Designing a nanobody against Replication factor A protein 3

The starting design is a nanobody (VHH) of 115 residues that sits against the strands and neighbouring loops of Replication factor A protein 3 from Cafeteria roenbergensis. All structures and binding effects described here are predictions, and none has been measured.

Target sequence: MAASGASSGDAAMPAVPRVNGAMLAGHQGKLVTLVGKITSVSGSTLTLEASDSESVTVHLLSDSALASGERPTDFVEIIGMVAEDGSVREQLAAFLPTGGTPFDLATYNEVVCLAADKFAPLFRD

Starting nanobody: EVQLVESGGGLVQTGDSLRLSCAASGSISSFDVMAWFRQAPGKQRELVARVKKSGSTYYADFAKVRFTISRDTAKQTVYLQMSSLRPEDTAVYYCAVIANYAIYWGQGTQVTVSS

Predicted starting complex, target first:
Amino acid sequence: MAASGASSGDAAMPAVPRVNGAMLAGHQGKLVTLVGKITSVSGSTLTLEASDSESVTVHLLSDSALASGERPTDFVEIIGMVAEDGSVREQLAAFLPTGGTPFDLATYNEVVCLAADKFAPLFRD
Amino acid sequence: EVQLVESGGGLVQTGDSLRLSCAASGSISSFDVMAWFRQAPGKQRELVARVKKSGSTYYADFAKVRFTISRDTAKQTVYLQMSSLRPEDTAVYYCAVIANYAIYWGQGTQVTVSS
């Protein structure tokens, strides 16, 4: 809900920026929002195809819904901390909607890239 | 669609207790996960605790002893009971929930712990 809770200080850096796989190296130690398609799950580790087609390793919480064998969709939104090795440590995750048109990662990636350009001056500090 | 209202923050002394509340509203009948995050000045936002609909909980290491998360599913409300507060707990505390295949954030409530 972009309109709900919006403030007059819209120029401020996003609280939990949306990123693709290539951007992870620039966000080490930071909390990010990562969207992608689950390609495999092994134990407490998940491999995610990010919106730019980069493969990302996600380390799951012990009680993660993403480790379940019964998933409503392969598409997920993950709030996670970016590790030094470029993997992401899950803190919160939601499955993306399964109704209507299949989720379009390529279009989502265009939005991610546009948002990064909009906030580039704020990151130069 | 989903609106979150945090309350219970304020200025307290070291050693005090404080209870945060986050009431979720909207036409959504079920929330899978409810959580608290915090962000201290100049630091990154970090998970404090989360609770599933089942009642299963998870806590960050700094919170395991001093903080308790709970939820009232009938009221769609999540609580964070904080005890033995320290100046390093000073932060804006944010409610987050998973509902209808989406993650929603509240606007935050300020907690300031003076020494």

Residues are numbered sequentially along each chain, without an antibody numbering scheme. The binder's CDR3 lies across the target's strand from L92 to F95, with I98 on L92 and A94, I103 reaching over to E77 and I79, and Y101 out by P97. From CDR1, V33 also meets the target's L92. From CDR2, R50 and K52 form salt bridges with the target's D63. The framework joins in, placing F37 on the target's L31, Q91 and L92, and W105 on its V16. Each variant is built on and compared with the baseline, the best design so far.

The first variant is V33Y/Y101I. The binder's V33 rests on the target's L92, and Y101 lies against the target's P72, F95, L96 and P97. By the model, this variant is far less likely to bind. It has no reliable pose from which to read contacts. Tyrosine may crowd L92, or isoleucine may be a poor substitute for a flat ring against prolines.

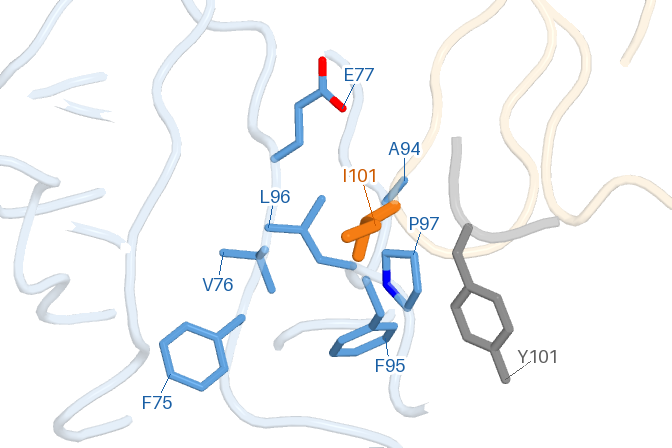
Y101I is laid onto the starting pose near the target's F95, L96 and P97, with the old side chain gray, the new one orange and target residues blue. The close-ups each come from a single predicted structure, whose polar contacts are dashed; the discussion ignores those that don't recur across predictions.

T57I/Y101K changes the same tyrosine along with T57, which only grazes the target's D63. The model makes binding much less likely and cannot place the nanobody with confidence. Lysine brings a charge to a nonpolar patch, a plausible cost, although T57I may contribute.

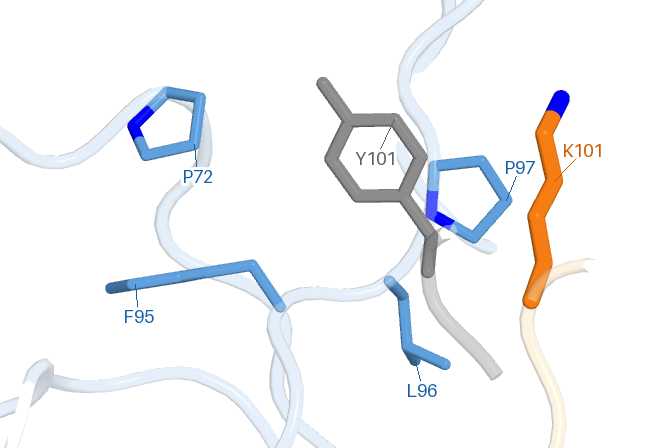
Y101K is shown with the target's P72, F95, L96 and P97.

Y101L/I103F pairs a change at that tyrosine with one at I103, which nestles among the target's E77, I79, L92, A93 and A94. Binding is predicted to be far less likely, and no dependable pose emerges. Leucine keeps position 101 nonpolar, so either that is not enough or phenylalanine is too large for the space at 103.

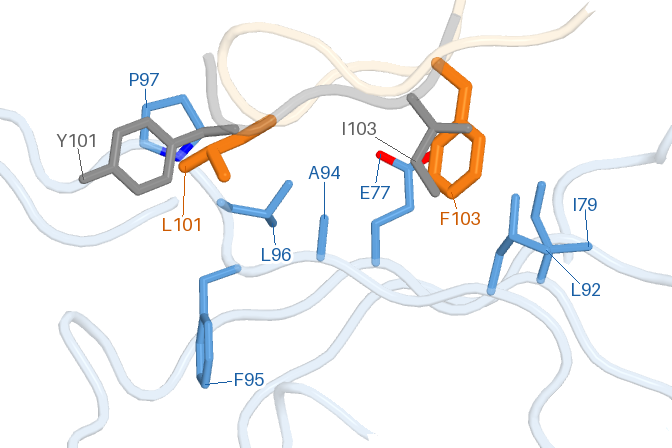
Y101L and I103F appear with the target's E77, I79, L92, A94 and P97.

V33I/Y101K enlarges the valine on the target's L92 and again puts lysine in place of the ring by P97. This variant too is much less likely to bind, by the model, and its placement is uncertain. Every variant so far has lost Y101, which suggests that the ring matters, though it has never been changed alone.

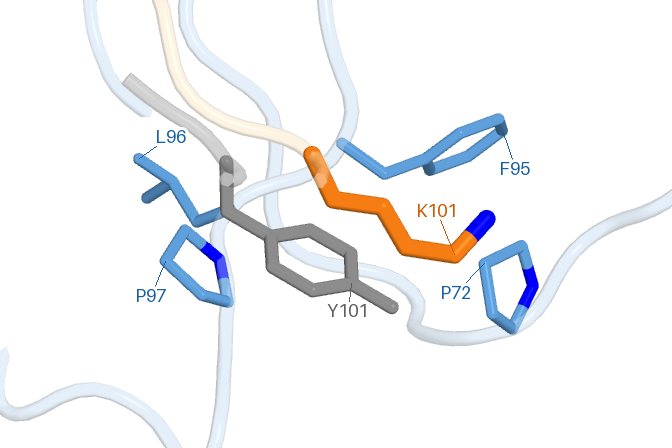
Y101K is drawn beside the target's P72, F95, L96 and P97.

A99T/A102G changes two CDR3 alanines. A99 has no lasting contact with the target, and A102 just brushes its A94. The model finds this variant more likely to bind, and it becomes the baseline. T99 lightly touches the target's A94 and F95, while G102 skims E77, A94, F95 and L96. The binder's I103 gains a backbone hydrogen bond to E77, although Y101 stops packing on F95. Glycine has no side chain and allows more backbone angles, so it may let the loop settle closer, but the pair does not reveal which change is responsible.

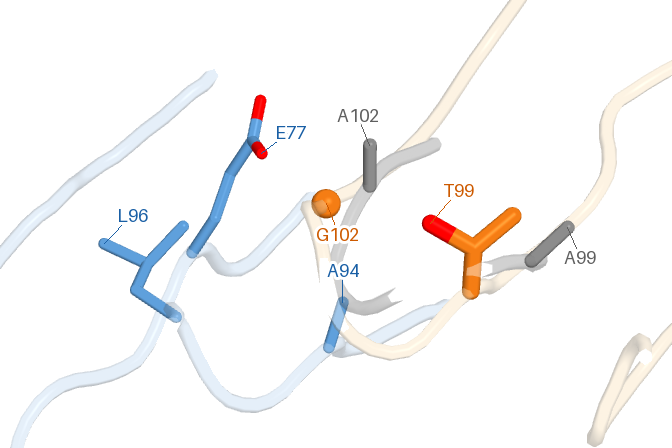
A99T and A102G are shown with the target's E77, A94 and L96.

In CDR2, T57K/Y58L replaces the threonine at the edge of the target's D63 and a tyrosine that leans on its L61. The predicted chance of binding drops sharply, leaving no trustworthy pose. Lysine near an aspartate and leucine near a leucine both look chemically reasonable, so the contacts do not explain this result.

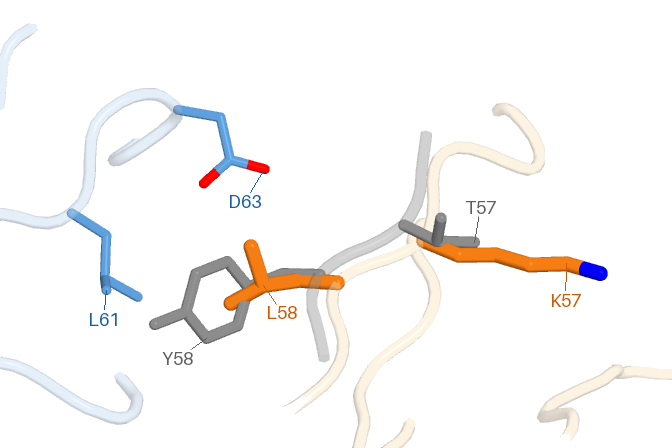
T57K and Y58L appear alongside the target's L61 and D63.

G102S/I103Y alters the glycine that skims the target's A94 and the isoleucine that packs between its I79 and L92 and hydrogen bonds to E77. By the model, binding becomes much less likely, with no settled pose. Both changes add bulk where the loop runs close to the target, and either could push it away.

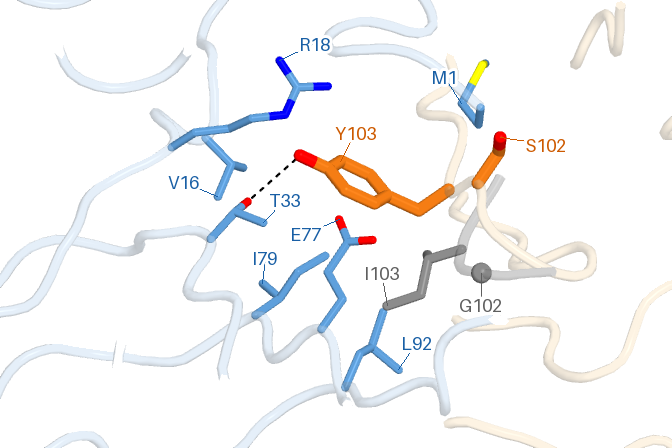
G102S and I103Y are drawn with target residues including E77, I79 and L92.

A35P changes a single binder alanine that packs against the target's L92. The variant is far less likely to bind, according to the model. Proline still meets L92, but I103 loses its packing on the target's A93. Proline lacks a backbone NH and fits poorly within a strand, so it probably distorts the nanobody's sheet beneath the interface. Keeping a contact does not guarantee that a change is tolerated.

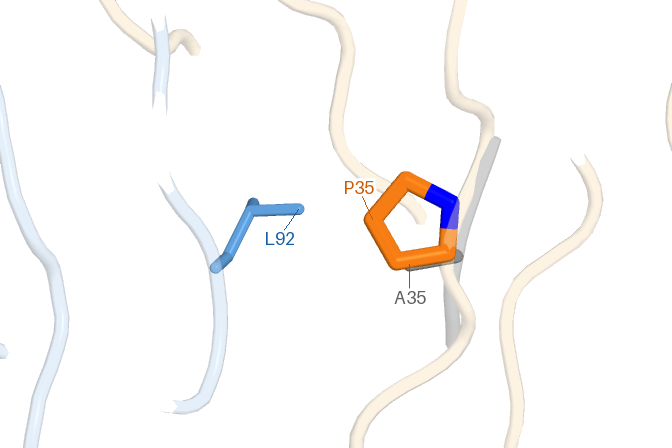
A35P is shown next to the target's L92.

R50Q/G102L removes an arginine that forms a salt bridge with the target's D63 and gives the close-lying glycine a large side chain. The model rates binding as much less likely and yields no clear pose. The lost charge pair and crowding near the target's A94 are both possible causes.

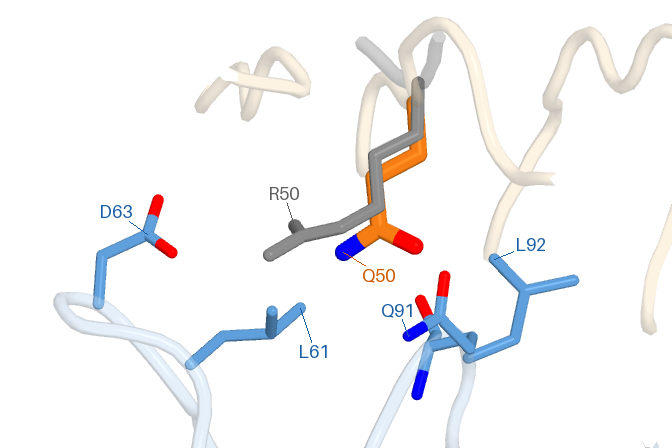
R50Q appears with the target's L61, D63, Q91 and L92.

N100S/I103G shortens N100, which has only glancing contact with the target's F95, L96 and P97, and strips the side chain from the well-packed I103. Predicted binding is far less likely, and the nanobody finds no convincing position. Glycine would leave a gap over the target's I79 and L92, the more obvious suspect, though N100S is not tested separately.

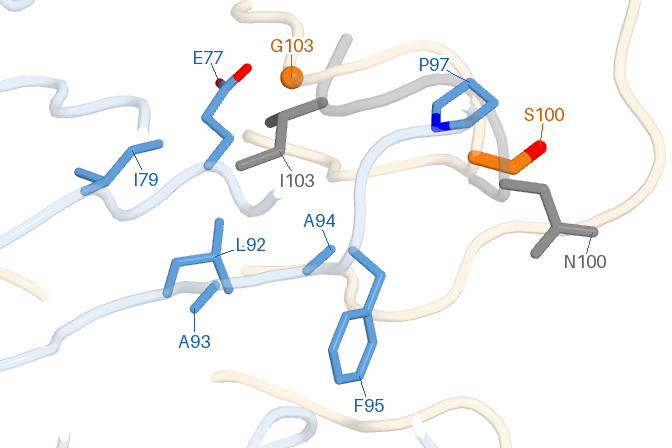
N100S and I103G are drawn with the target's E77, I79, L92, F95 and P97.

T99V/G102S changes two residues that lightly touch the target's A94 and F95. By the model, this variant is much less likely to bind, again without a reliable pose. Valine is about the size of threonine but lacks its hydroxyl, while serine adds atoms where there may be no room. Both variants carrying G102S fare badly, which casts suspicion on the serine.

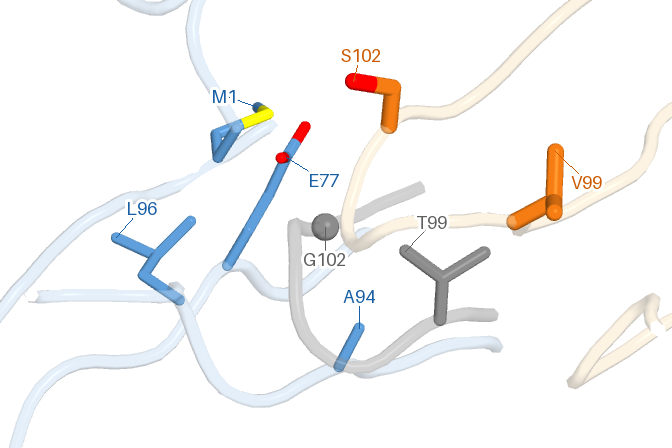
T99V and G102S are shown near the target's E77, A94 and L96.

F31Y/I98V adds a hydroxyl to F31, which makes no steady contact, and trims I98, which now packs on the target's L92, A93 and A94. The model judges this variant far more likely to bind, and both changes join the baseline. Y31 stays clear of the target, and V98 keeps the isoleucine's partners. Elsewhere, the binder's R50 picks up packing on L61, and its L47 loses a backbone hydrogen bond to the target's Q91. The smaller valine may seat more comfortably on the strand, or Y31 may help shape CDR1. The contacts alone do not account for so large a gain.

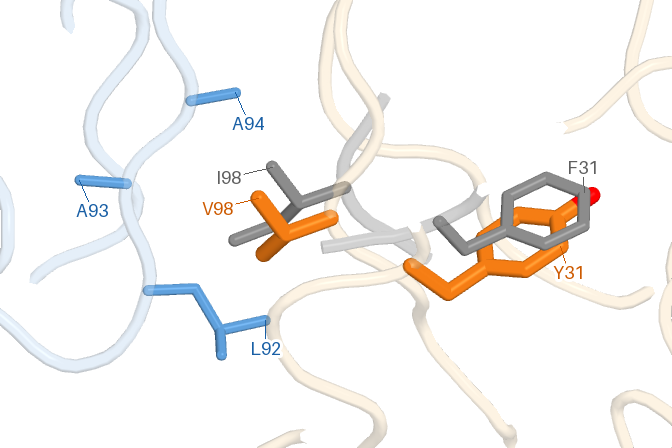
F31Y and I98V are pictured with the target's L92, A93 and A94.

G102A restores the original alanine where glycine skims the target's E77, A94, F95 and L96. Binding is less likely, by the model. Alanine grazes only A94, the backbone hydrogen bond from I103 to E77 disappears, and V98 comes off A93, although Y101 gains packing on P97. This single change isolates the value of glycine. Even a methyl group seems to hold the loop off the target, consistent with the poor results of variants carrying serine or leucine here.

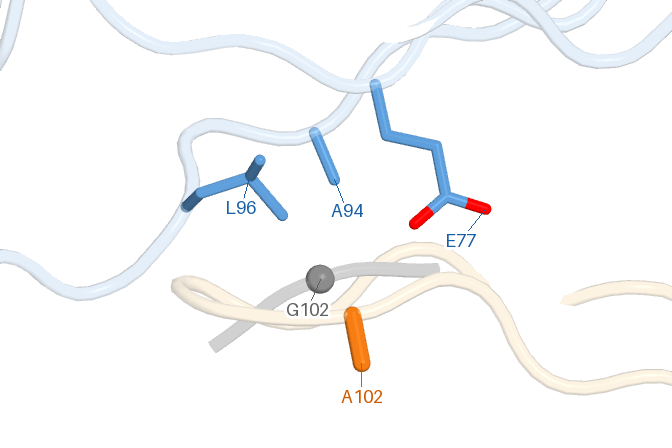
G102A is drawn with the target's E77, A94 and L96.

D32E/T99M lengthens D32, which has no steady partner on the target, and T99, which brushes its A94 and F95. The model considers the variant less likely to bind. E32 still finds no partner, and M99 makes the same faint contacts as threonine. The cause is not visible at the interface and may lie in the shape of the loops.

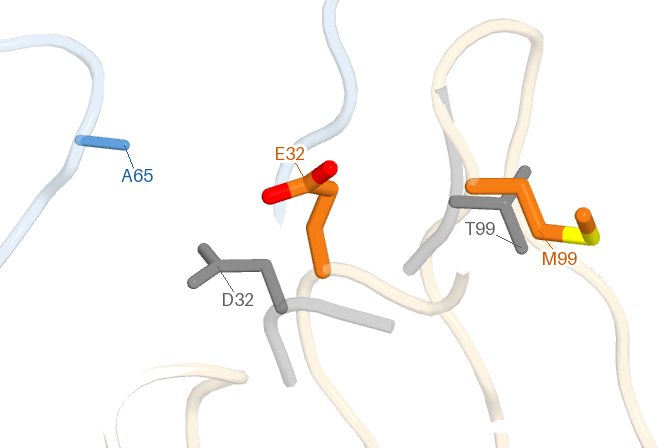
D32E and T99M appear with the target's A65.

R50M/V98Y replaces the arginine now resting on the target's L61 and the valine on its L92, A93 and A94. The modelled likelihood of binding falls steeply, and no firm pose remains. Tyrosine is probably too big for a site that valine already covers, and methionine gives up the positive charge near D63.

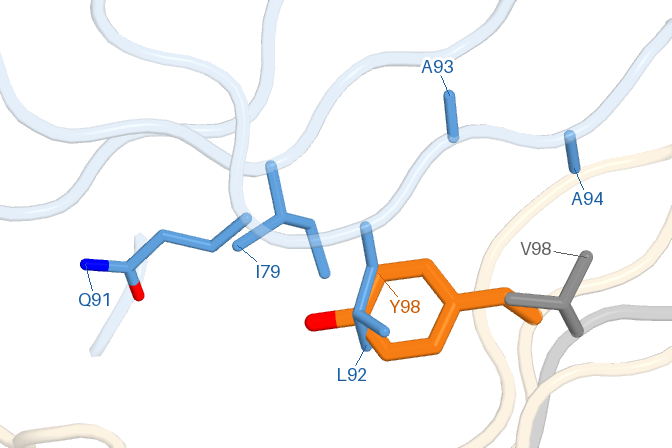
V98Y is laid onto the baseline pose by the target's I79, Q91, L92, A93 and A94.

V33I comes alone this time, at a valine that now only grazes the target's L92. By the model, it is about as likely to bind as the baseline, which is retained. Isoleucine touches L92 just as lightly, and Y101 gains packing on P97. There appears to be room for an extra carbon, which points to Y101K as the main cost in V33I/Y101K, although the baseline has since changed.

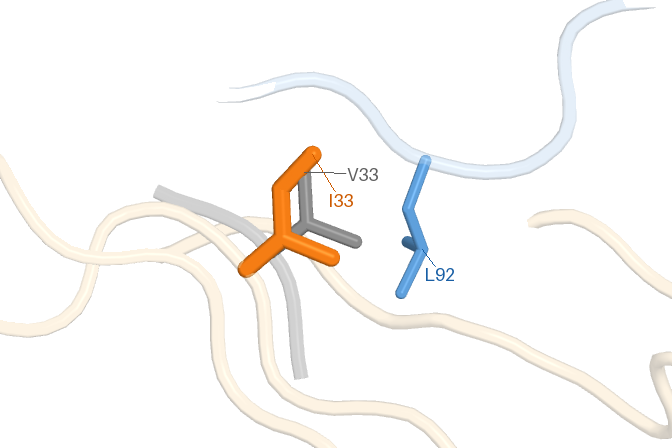
V33I is shown beside the target's L92.

K52H replaces a lysine that packs on the target's D63 and hydrogen bonds to its backbone. The predicted chance of binding is essentially unchanged, and the baseline keeps lysine. Histidine makes no lasting target contact, and V98 loses its packing on A93. The lysine's interactions apparently add little, perhaps because water competes for polar groups at the edge of an interface.

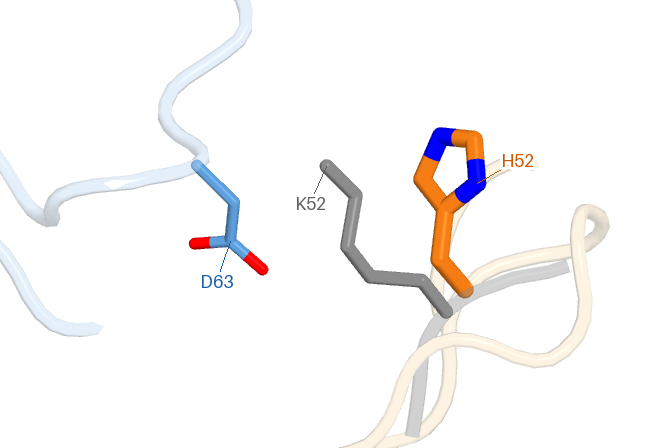
K52H is drawn with the target's D63.

V98W/G102W puts tryptophan in place of the valine on the target's L92 to A94 and the glycine skimming A94 to L96. The model finds binding far less likely and offers no credible pose. The target's strand probably has no cavity to receive such large rings.

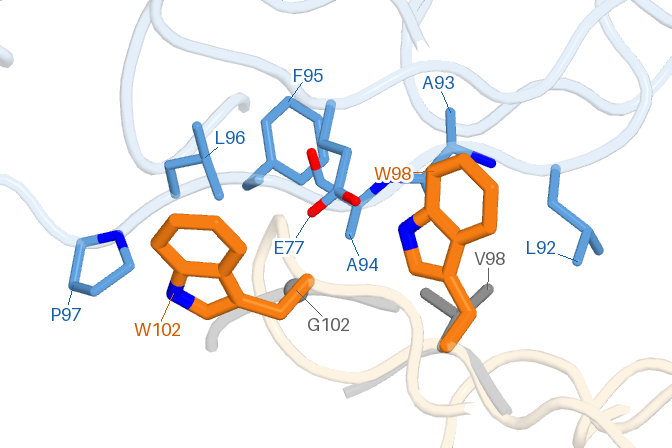
V98W and G102W are laid onto the baseline pose near the target's E77 and L92 through P97.

Y58L, now on its own, replaces a tyrosine that no longer has steady target contact. This variant is more likely to bind, by the model, and becomes the baseline. L58 lightly touches the target's L61 and Y101 gains packing on P97, while R50 comes off L61 and V98 off A93. Leucine may suit its nonpolar neighbour better, though such small shifts explain little. The poor result of T57K/Y58L therefore probably reflects T57K or the different baseline.

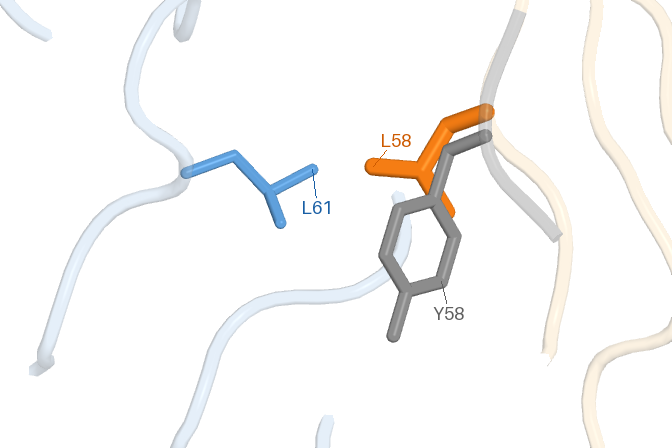
Y58L is shown next to the target's L61.

The best design overall carries F31Y/Y58L/I98V/A99T/A102G. By the model it is far more likely to bind than the starting nanobody, and its interface is predicted with confidence.

Final nanobody: EVQLVESGGGLVQTGDSLRLSCAASGSISSYDVMAWFRQAPGKQRELVARVKKSGSTLYADFAKVRFTISRDTAKQTVYLQMSSLRPEDTAVYYCAVVTNYGIYWGQGTQVTVSS

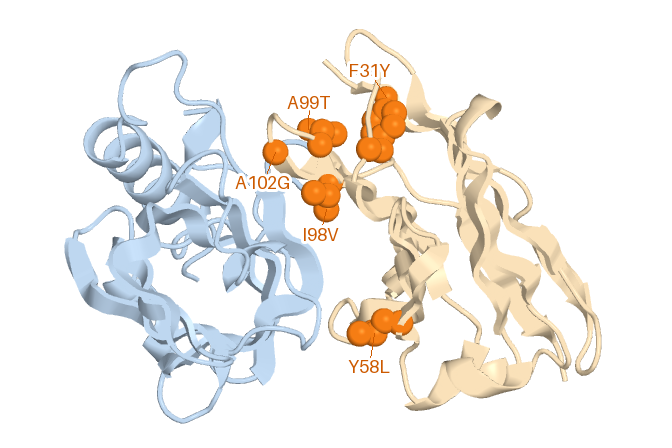
The whole final complex shows the target in pale blue and the binder in pale orange, with side chains that differ from the start as orange spheres.

Against this target, the predictions favor a close, mostly nonpolar fit over the strand from L92 to A94. The binder's V33, A35, F37, V98 and I103 gather around the target's L92, and W105 covers its V16 and I79. Position 98 suits a compact branched side chain and 103 suits isoleucine. Glycine is preferred at 102, where it appears to let the backbone of I103 hydrogen bond to the target's E77. Tyrosine at 101 by the target's P97, arginine at 50 by its D63 and threonine at 99 are worth keeping, although each was replaced only alongside another change.

Toward the edges, the predictions favor leucine at 58, accept isoleucine at 33 and histidine at 52, and support keeping Y31, which arrived together with V98. They argue against proline at 35, any side chain at 102, large rings at 98 or 103, emptying position 103, and lysine at 101.